Nanobody design against a Burkholderia transcriptional regulator

The starting design was a 124-residue nanobody (VHH) that set all three of its CDR loops against a mostly helical face of the target, a transcriptional regulator from Burkholderia.

Target sequence: MDAMAFWKAVGSKKVVEVCDAAETTFPYFKHIAHGRKRPSYDLAKKLSEHGTRITGQTMDIITLLEGPKRGAA

Starting nanobody: AVQLQASGGGFVQPGGSLRLSCAASGFTSNEGRRGWFRQAPGKEREFVSYIWLYFDETYYADSVKGRFTISRDNSKNTVYLQMNSLRAEDTATYYCAKITYLTSAVRVSNAKYWGQGTQVTVSS

The two are predicted to dock like this:
């Protein structure tokens, strides 16, 4: 799932837990989820791995790197 | 290197009070949990208290609940531990660290950026 779908599925409190583990911030995650910024590969990997470990829900690394598509097709 | 430096220790009599400070350098104060740990000679380092910075949520070990209060300065990268009603059993080196994640318990292995500790000695 993408970052926005993950956030909606698990809620903000769980996202903050995942961000803490990935050593990033919730504001930066929000930028990723809205497509304003793209994570490095290392950060995308940490977000995916810790997200799955903490919540059981998986953010796809390639989707994180590509960001949400413009004008959703 | 990023480290969390504890200060404010000293010698006090039983029933006394001390306020410890935890200062960070090299990162913002709004991420993760800032935790206090302590280690008495010959004992393992143990959890004392944390604050989950994003939510301002606090948690205390049972041995210090009601006597210690963790807080932070919103304008500074500093967390405090107010220690009241001190006992001889509170004698230890106190450390602060960042707790990156929790499982079922707060563990030393989940904490990072250890700096030097500060000695607290409670003796009559």
């Amino acid at each position: 799932m993408d970052a926005m779908a993950f956030w909606k599925a698990v809620g903000s409190k769980k996202v903050v837990e995942v961000c803490d583990a990935a050593e990033t911030t919730f504001p930066y995650f929000k930028h990723i989820a809205h497509g304003r910024k793209r994570p490095s590969y290392d950060l995308a990997k940490k977000l995916s791995e810790h997200g799955t470990r903490i919540t059981g829900q998986t953010m796809d690394i390639i989707t994180l790197l590509e960001g949400p598509k413009r004008g959703a097709a | 290197a990023v480290q969390l430096q504890a200060s404010g220790g000293g010698f006090v009599q039983p029933g006394g009070s001390l306020r410890l400070s935890c200062a960070a350098s090299g990162f913002t104060s709004n991420e993760g949990r800032r935790g206090w740990f302590r280690q008495a000679p010959g004992k393992e380092r143990e959890f004392v208290s944390y604050i989950w910075l994003y939510f301002d949520e606090t948690y205390y070990a049972d041995s210090v609940k009601g006597r210690f209060t963790i807080s932070r300065d919103n304008s500074k990268n500093t967390v405090y531990l107010q220690m009241n009603s001190l006992r001889a059993e509170d004698t230890a080196t106190y450390y602060c660290a960042k707790i990156t994640y929790l499982t079922s318990a707060v563990r030393v292995s989940n904490a990072k950026y250890w700096g030097q500790g500060t000695q607290v000695t409670v003796s009559s």

All structures and binding changes here were computed by a predictive model, not measured. Residues are numbered sequentially along each chain, without an antibody scheme.

CDR2 laid W52, Y54 and F55 over a patch around target V16, while its E57 paired with target K13. CDR1 reached target E17, D20 and T25, and CDR3 met target E17, A21, E23 and R53. Each step below was made on the best design so far and compared with it.

The first step combined F55→I in CDR2 with Y113→K in CDR3. F55 had rested against target K13 and V16, and Y113 had hydrogen-bonded to target E23. The pair was predicted to be very harmful, and the nanobody could no longer be placed reliably. Losing either aromatic side chain may have been responsible.

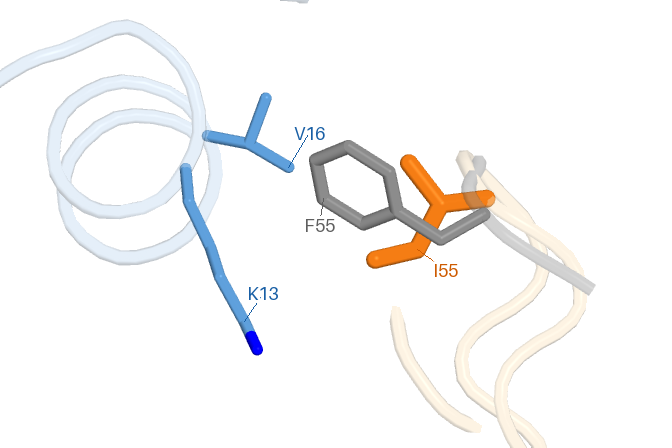
Binder F55→I beside target K13 and V16, with the old side chain gray, the new one orange and target residues blue. Throughout, dashed lines are the polar contacts of just the one model drawn; the text counts only contacts that most of the models share.

Next came N30→S, W52→Y and Y54→I. N30 had no lasting contact, but W52 covered target K13, V16 and E17 and hydrogen-bonded to D20, while Y54 lay against target V16 and F26. The predicted harm was large, and no dependable binding position emerged. The smaller CDR2 side chains probably could not cover the same surface.

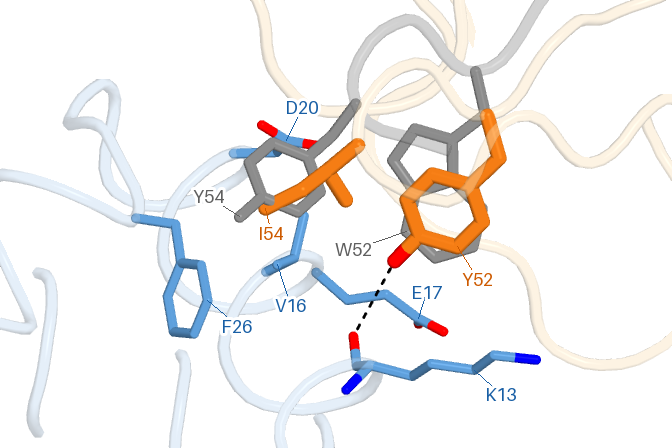
Binder W52→Y and Y54→I with target K13, V16, E17, D20 and F26.

F55→W enlarged the ring on target K13 and V16, and L102→P changed a CDR3 residue whose backbone hydrogen-bonded to target E17. Together they were predicted to be severely harmful, leaving the complex's arrangement uncertain. Tryptophan may have been too bulky, or proline, which has no backbone NH, may have disturbed CDR3.

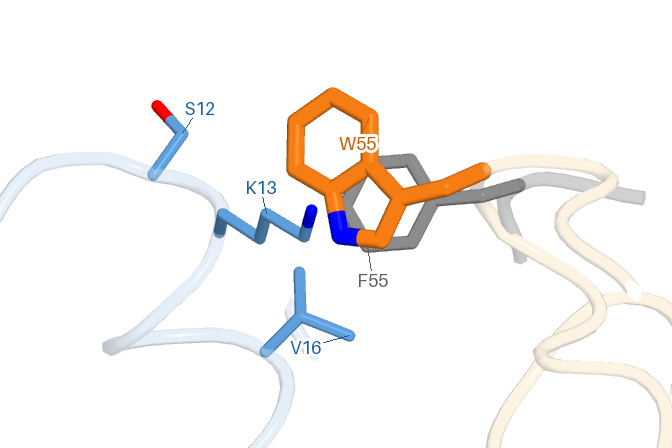
Binder F55→W with target S12, K13 and V16.

F55→S and Y113→S put serines in place of the rings that met target K13 and V16 and target E23, respectively. This step was predicted to be very harmful and gave no trustworthy placement. Serine probably offered too little surface at one site or too little reach at the other.

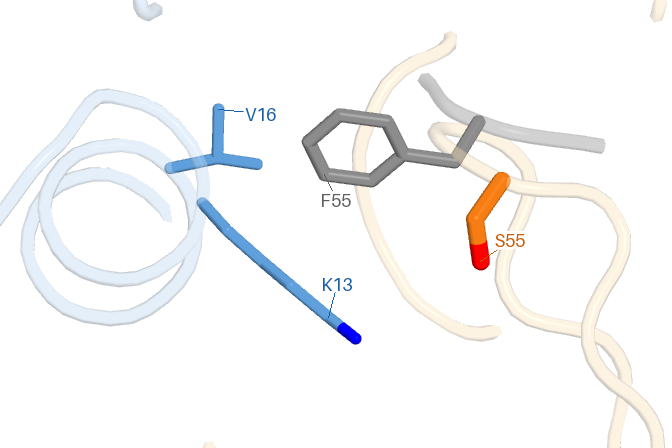
Binder F55→S with target K13 and V16.

The fifth step made T28→P and E31→S in CDR1, plus L102→I. T28 had no regular partner, E31 leaned on target T25, and the L102 backbone bonded to target E17. The set was predicted to be helpful and was carried forward. P28 now lay against target T25, S31 grazed target D20 and T24, and I102 only brushed target E17. Removing a negative charge near an acidic surface may have helped, as may stiffening the loop, but the contributions were not separated.

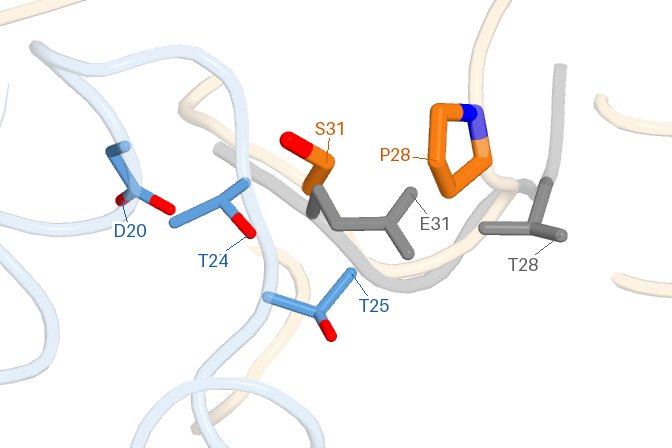
Binder E31→S and T28→P with target D20, T24 and T25.

R33→Y, made alone, replaced the CDR1 arginine that formed a salt bridge with target E17. It was predicted to be strongly harmful. The tyrosine scarcely reached E17. The lost positive charge may have mattered, or a rigid ring may have fitted poorly where a flexible chain had been.

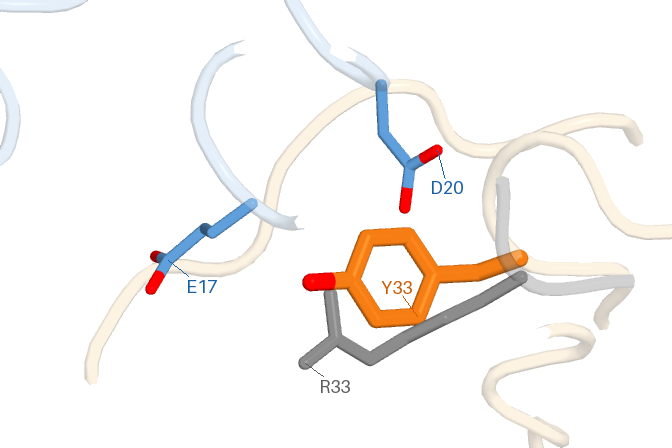
Binder R33→Y with target E17 and D20.

S29→P in CDR1 and D56→G in CDR2 changed two residues with no consistent hold on the target. Predicted to be helpful, both joined the best design so far. P29 made slight contact with target T25, and G56 still had no partner. These contacts explain little, so the gain may have come from loop shape or from shedding another negative charge.

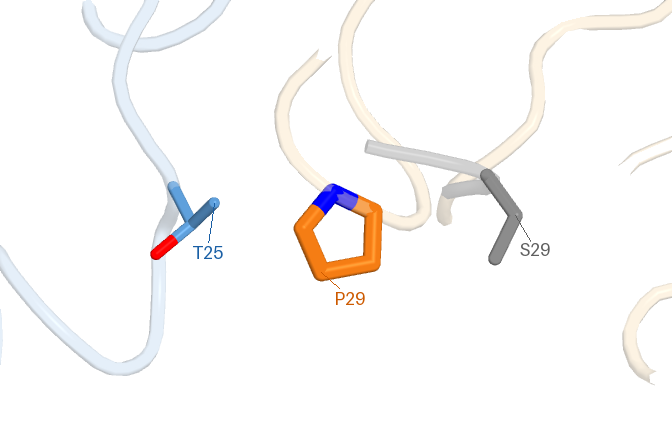
Binder S29→P with target T25.

Three CDR3 neighbours then changed together: N110→D, A111→V and K112→D. Only K112 had engaged the target, lying along E23 and forming a salt bridge with it. The combination was predicted to be very harmful and was dropped. None of the new residues held the target, and binder T100 traded its backbone hydrogen bond with target A21 for simple packing. Charge reversal beside E23 was the likeliest cause, though it was not tested alone.

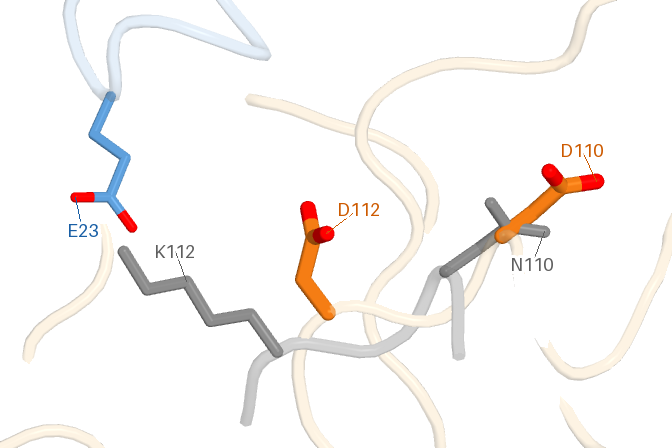
Binder K112→D and N110→D with target E23.

N110→D was then made by itself, at a position without a steady partner on the target. It was predicted to be helpful and was kept. D110 also stayed off the target, but binder P29 settled onto target T25 and binder T100 onto target E23, while the R33 salt bridge to target E17 disappeared. The effect was presumably indirect. It suggested that this bridge was dispensable, and that the previous step's harm involved A111→V or K112→D.

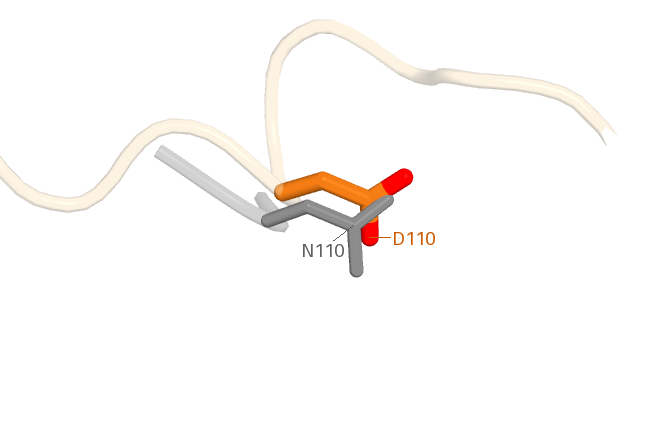
Binder N110→D, with no target residue near enough to be drawn.

The tenth step brought together S31→G, F55→L and Y101→F. By now S31 hydrogen-bonded to the backbone of target T24, F55 still covered target K13 and V16, and Y101 in CDR3 lay against target R53 and I54. The prediction was of great harm, with no credible docked arrangement. Each substitution removed a hydroxyl or a ring, and any of those losses could have contributed.

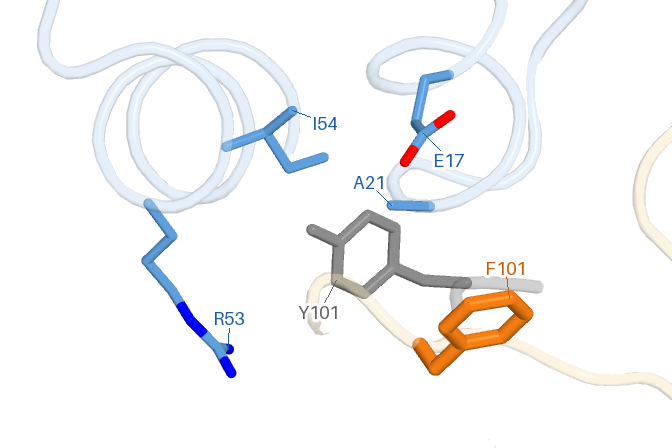
Binder Y101→F with target E17, A21, R53 and I54.

S31→E restored the original glutamate where serine bonded to the target T24 backbone, and S104→G altered a CDR3 residue with no stable contact. These were predicted to be highly harmful. E31 kept the hydrogen bond but pressed against target E23, and G104 stayed out of contact. Repulsion between the glutamates was a plausible cause, as was a looser CDR3.

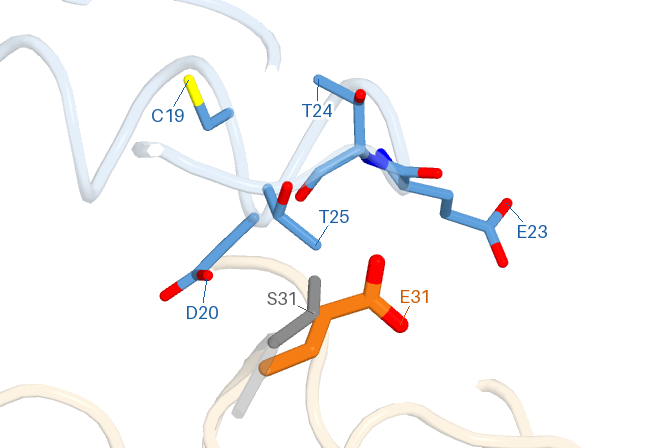
Binder S31→E with target C19, D20, E23, T24 and T25.

Y113→F removed only the hydroxyl from a tyrosine that lay against target E23 and hydrogen-bonded to it. That was predicted to be very harmful. F113 hardly met E23, and the bonds from binder S31 to target T24 and binder T100 to target A21 also vanished. The hydroxyl seemed to hold a wider part of the interface in register.

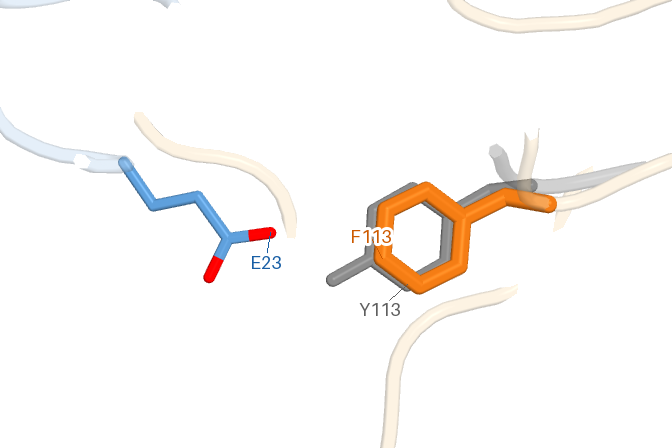
Binder Y113→F with target E23.

G32→A added a methyl where the CDR1 backbone bonded to target D20, and Y101→F trimmed the side chain on target R53 and I54. The step was predicted to be strongly harmful. A32 kept its bond and pressed on D20, F101 lay against target E17 and I54, and binder T100 lost its contacts with target A21 and E23. Either crowding by the methyl or loss of the hydroxyl could have nudged the loops.

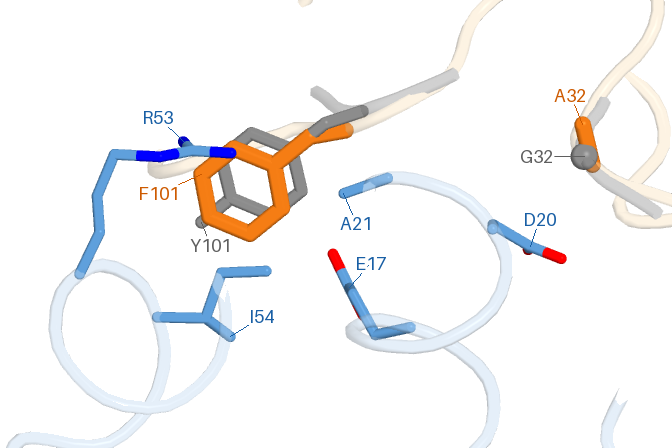
Binder Y101→F and G32→A with target E17, D20, A21, R53 and I54.

Y101→V exchanged the ring on target R53 and I54 for a short, branched side chain. On its own it was predicted to do substantial harm. V101 made no lasting contact, and the backbone bond between binder T100 and target A21 was lost. Valine was probably too short to span the gap.

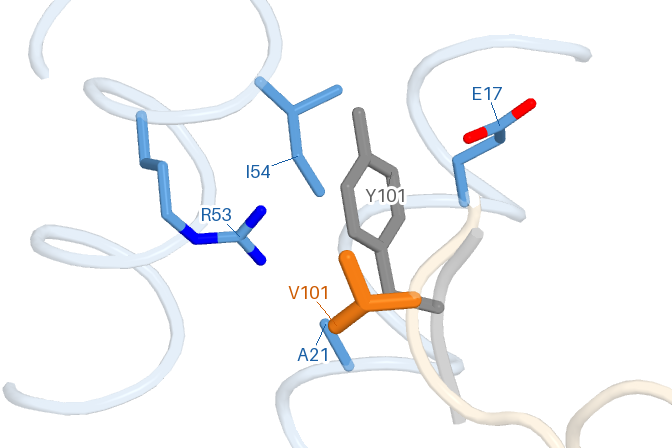
Binder Y101→V with target E17, A21, R53 and I54.

G32→R and F55→W added bulk at the glycine bonded to target D20 and at the ring on target K13 and V16. They were predicted to be severely harmful, and the nanobody's position became unclear. Although arginine complements aspartate in charge, there may have been no room for it, or for the tryptophan.

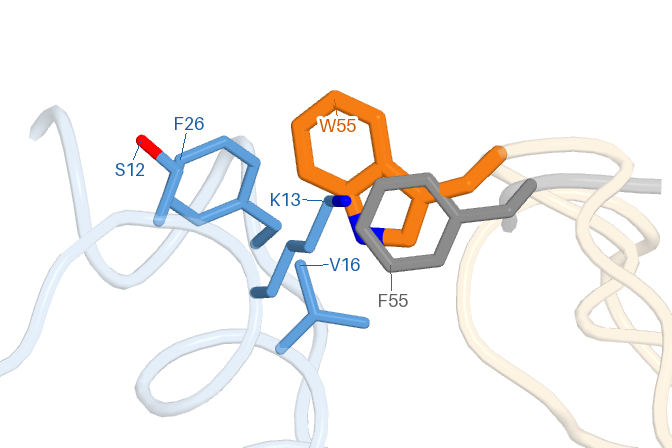
Binder F55→W with target S12, K13, V16 and F26.

G32→P changed only the glycine whose backbone bonded to target D20. A large harmful effect was predicted. Proline touched D20 without that bond, the nanobody shifted, and binder W52 and S31 lost their hydrogen bonds to target D20 and T24, respectively. Proline cannot donate a backbone hydrogen bond, and all three replacements tried here were consistent with a site too tight for a side chain.

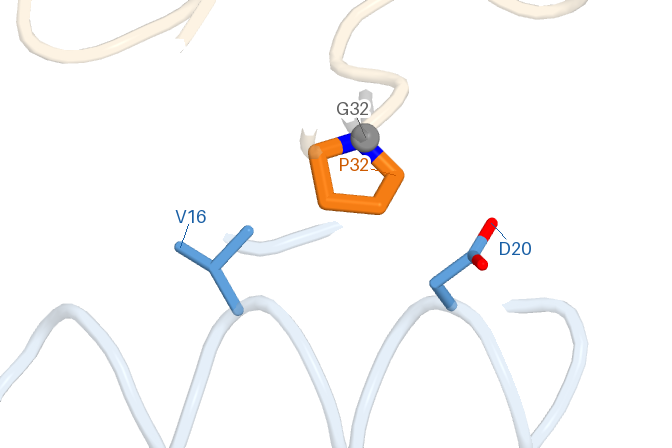
Binder G32→P with target V16 and D20, the old binder overlaid on the new pose.

Another step combined P28→Y, S31→N and T100→W. P28 had skimmed target E23, T24 and T25, S31 bonded to the target T24 backbone, and T100 bonded to target A21 while resting on E23. The trio was predicted to be very harmful. Y28 met target T25, N31 kept the bond, and W100 reached target A21 and H50, but binder K112 and Y113 no longer nestled against target E23. The added bulk may have pried CDR3 from that residue.

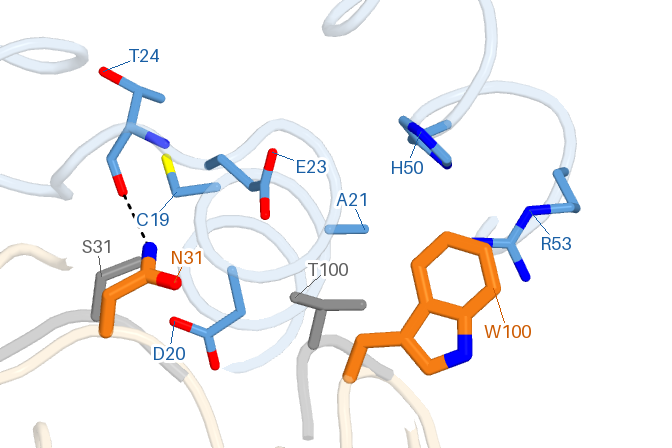
Binder T100→W and S31→N with target residues including A21, E23, T24 and H50.

The best design overall came from the ninth step and carried T28→P, S29→P, E31→S, D56→G, L102→I and N110→D. Its interface was modelled with confidence, and its predicted binding was far better than that of the starting design.

Final nanobody: AVQLQASGGGFVQPGGSLRLSCAASGFPPNSGRRGWFRQAPGKEREFVSYIWLYFGETYYADSVKGRFTISRDNSKNTVYLQMNSLRAEDTATYYCAKITYITSAVRVSDAKYWGQGTQVTVSS

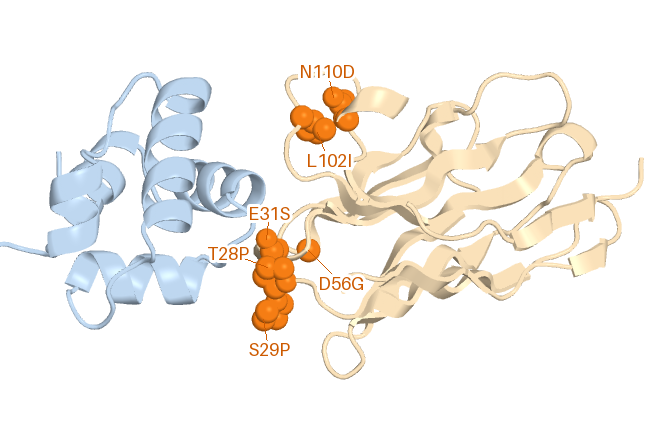
The final complex, with the target pale blue, the binder pale orange and side chains that differ from the start as orange spheres.

The predictions favored a binder that kept W52, Y54 and F55 as an aromatic cover around target V16, with W52 bonded to target D20. Every step that altered these rings did badly, although each included other substitutions. Binder E57 paired with target K13 but was never varied. At target E23, the predictions favored the hydroxyl of binder Y113 and probably the positive charge of K112. They also favored glycine at binder position 32 against target D20, a long aromatic side chain at 101 for target R53 and I54, and an undisturbed backbone bond from T100 to target A21. Arginine was preferred to tyrosine at binder position 33, even though its salt bridge did not persist.

The predicted gains came from around this core, in steps that brought prolines at binder positions 28 and 29, a small neutral serine at 31, glycine at 56, isoleucine at 102 and aspartate at 110, with only the last tested alone. The predictions argued against acidic side chains facing target E23, extra bulk at binder position 32 and perhaps 100, and trimming the aromatic residues that carried the interface.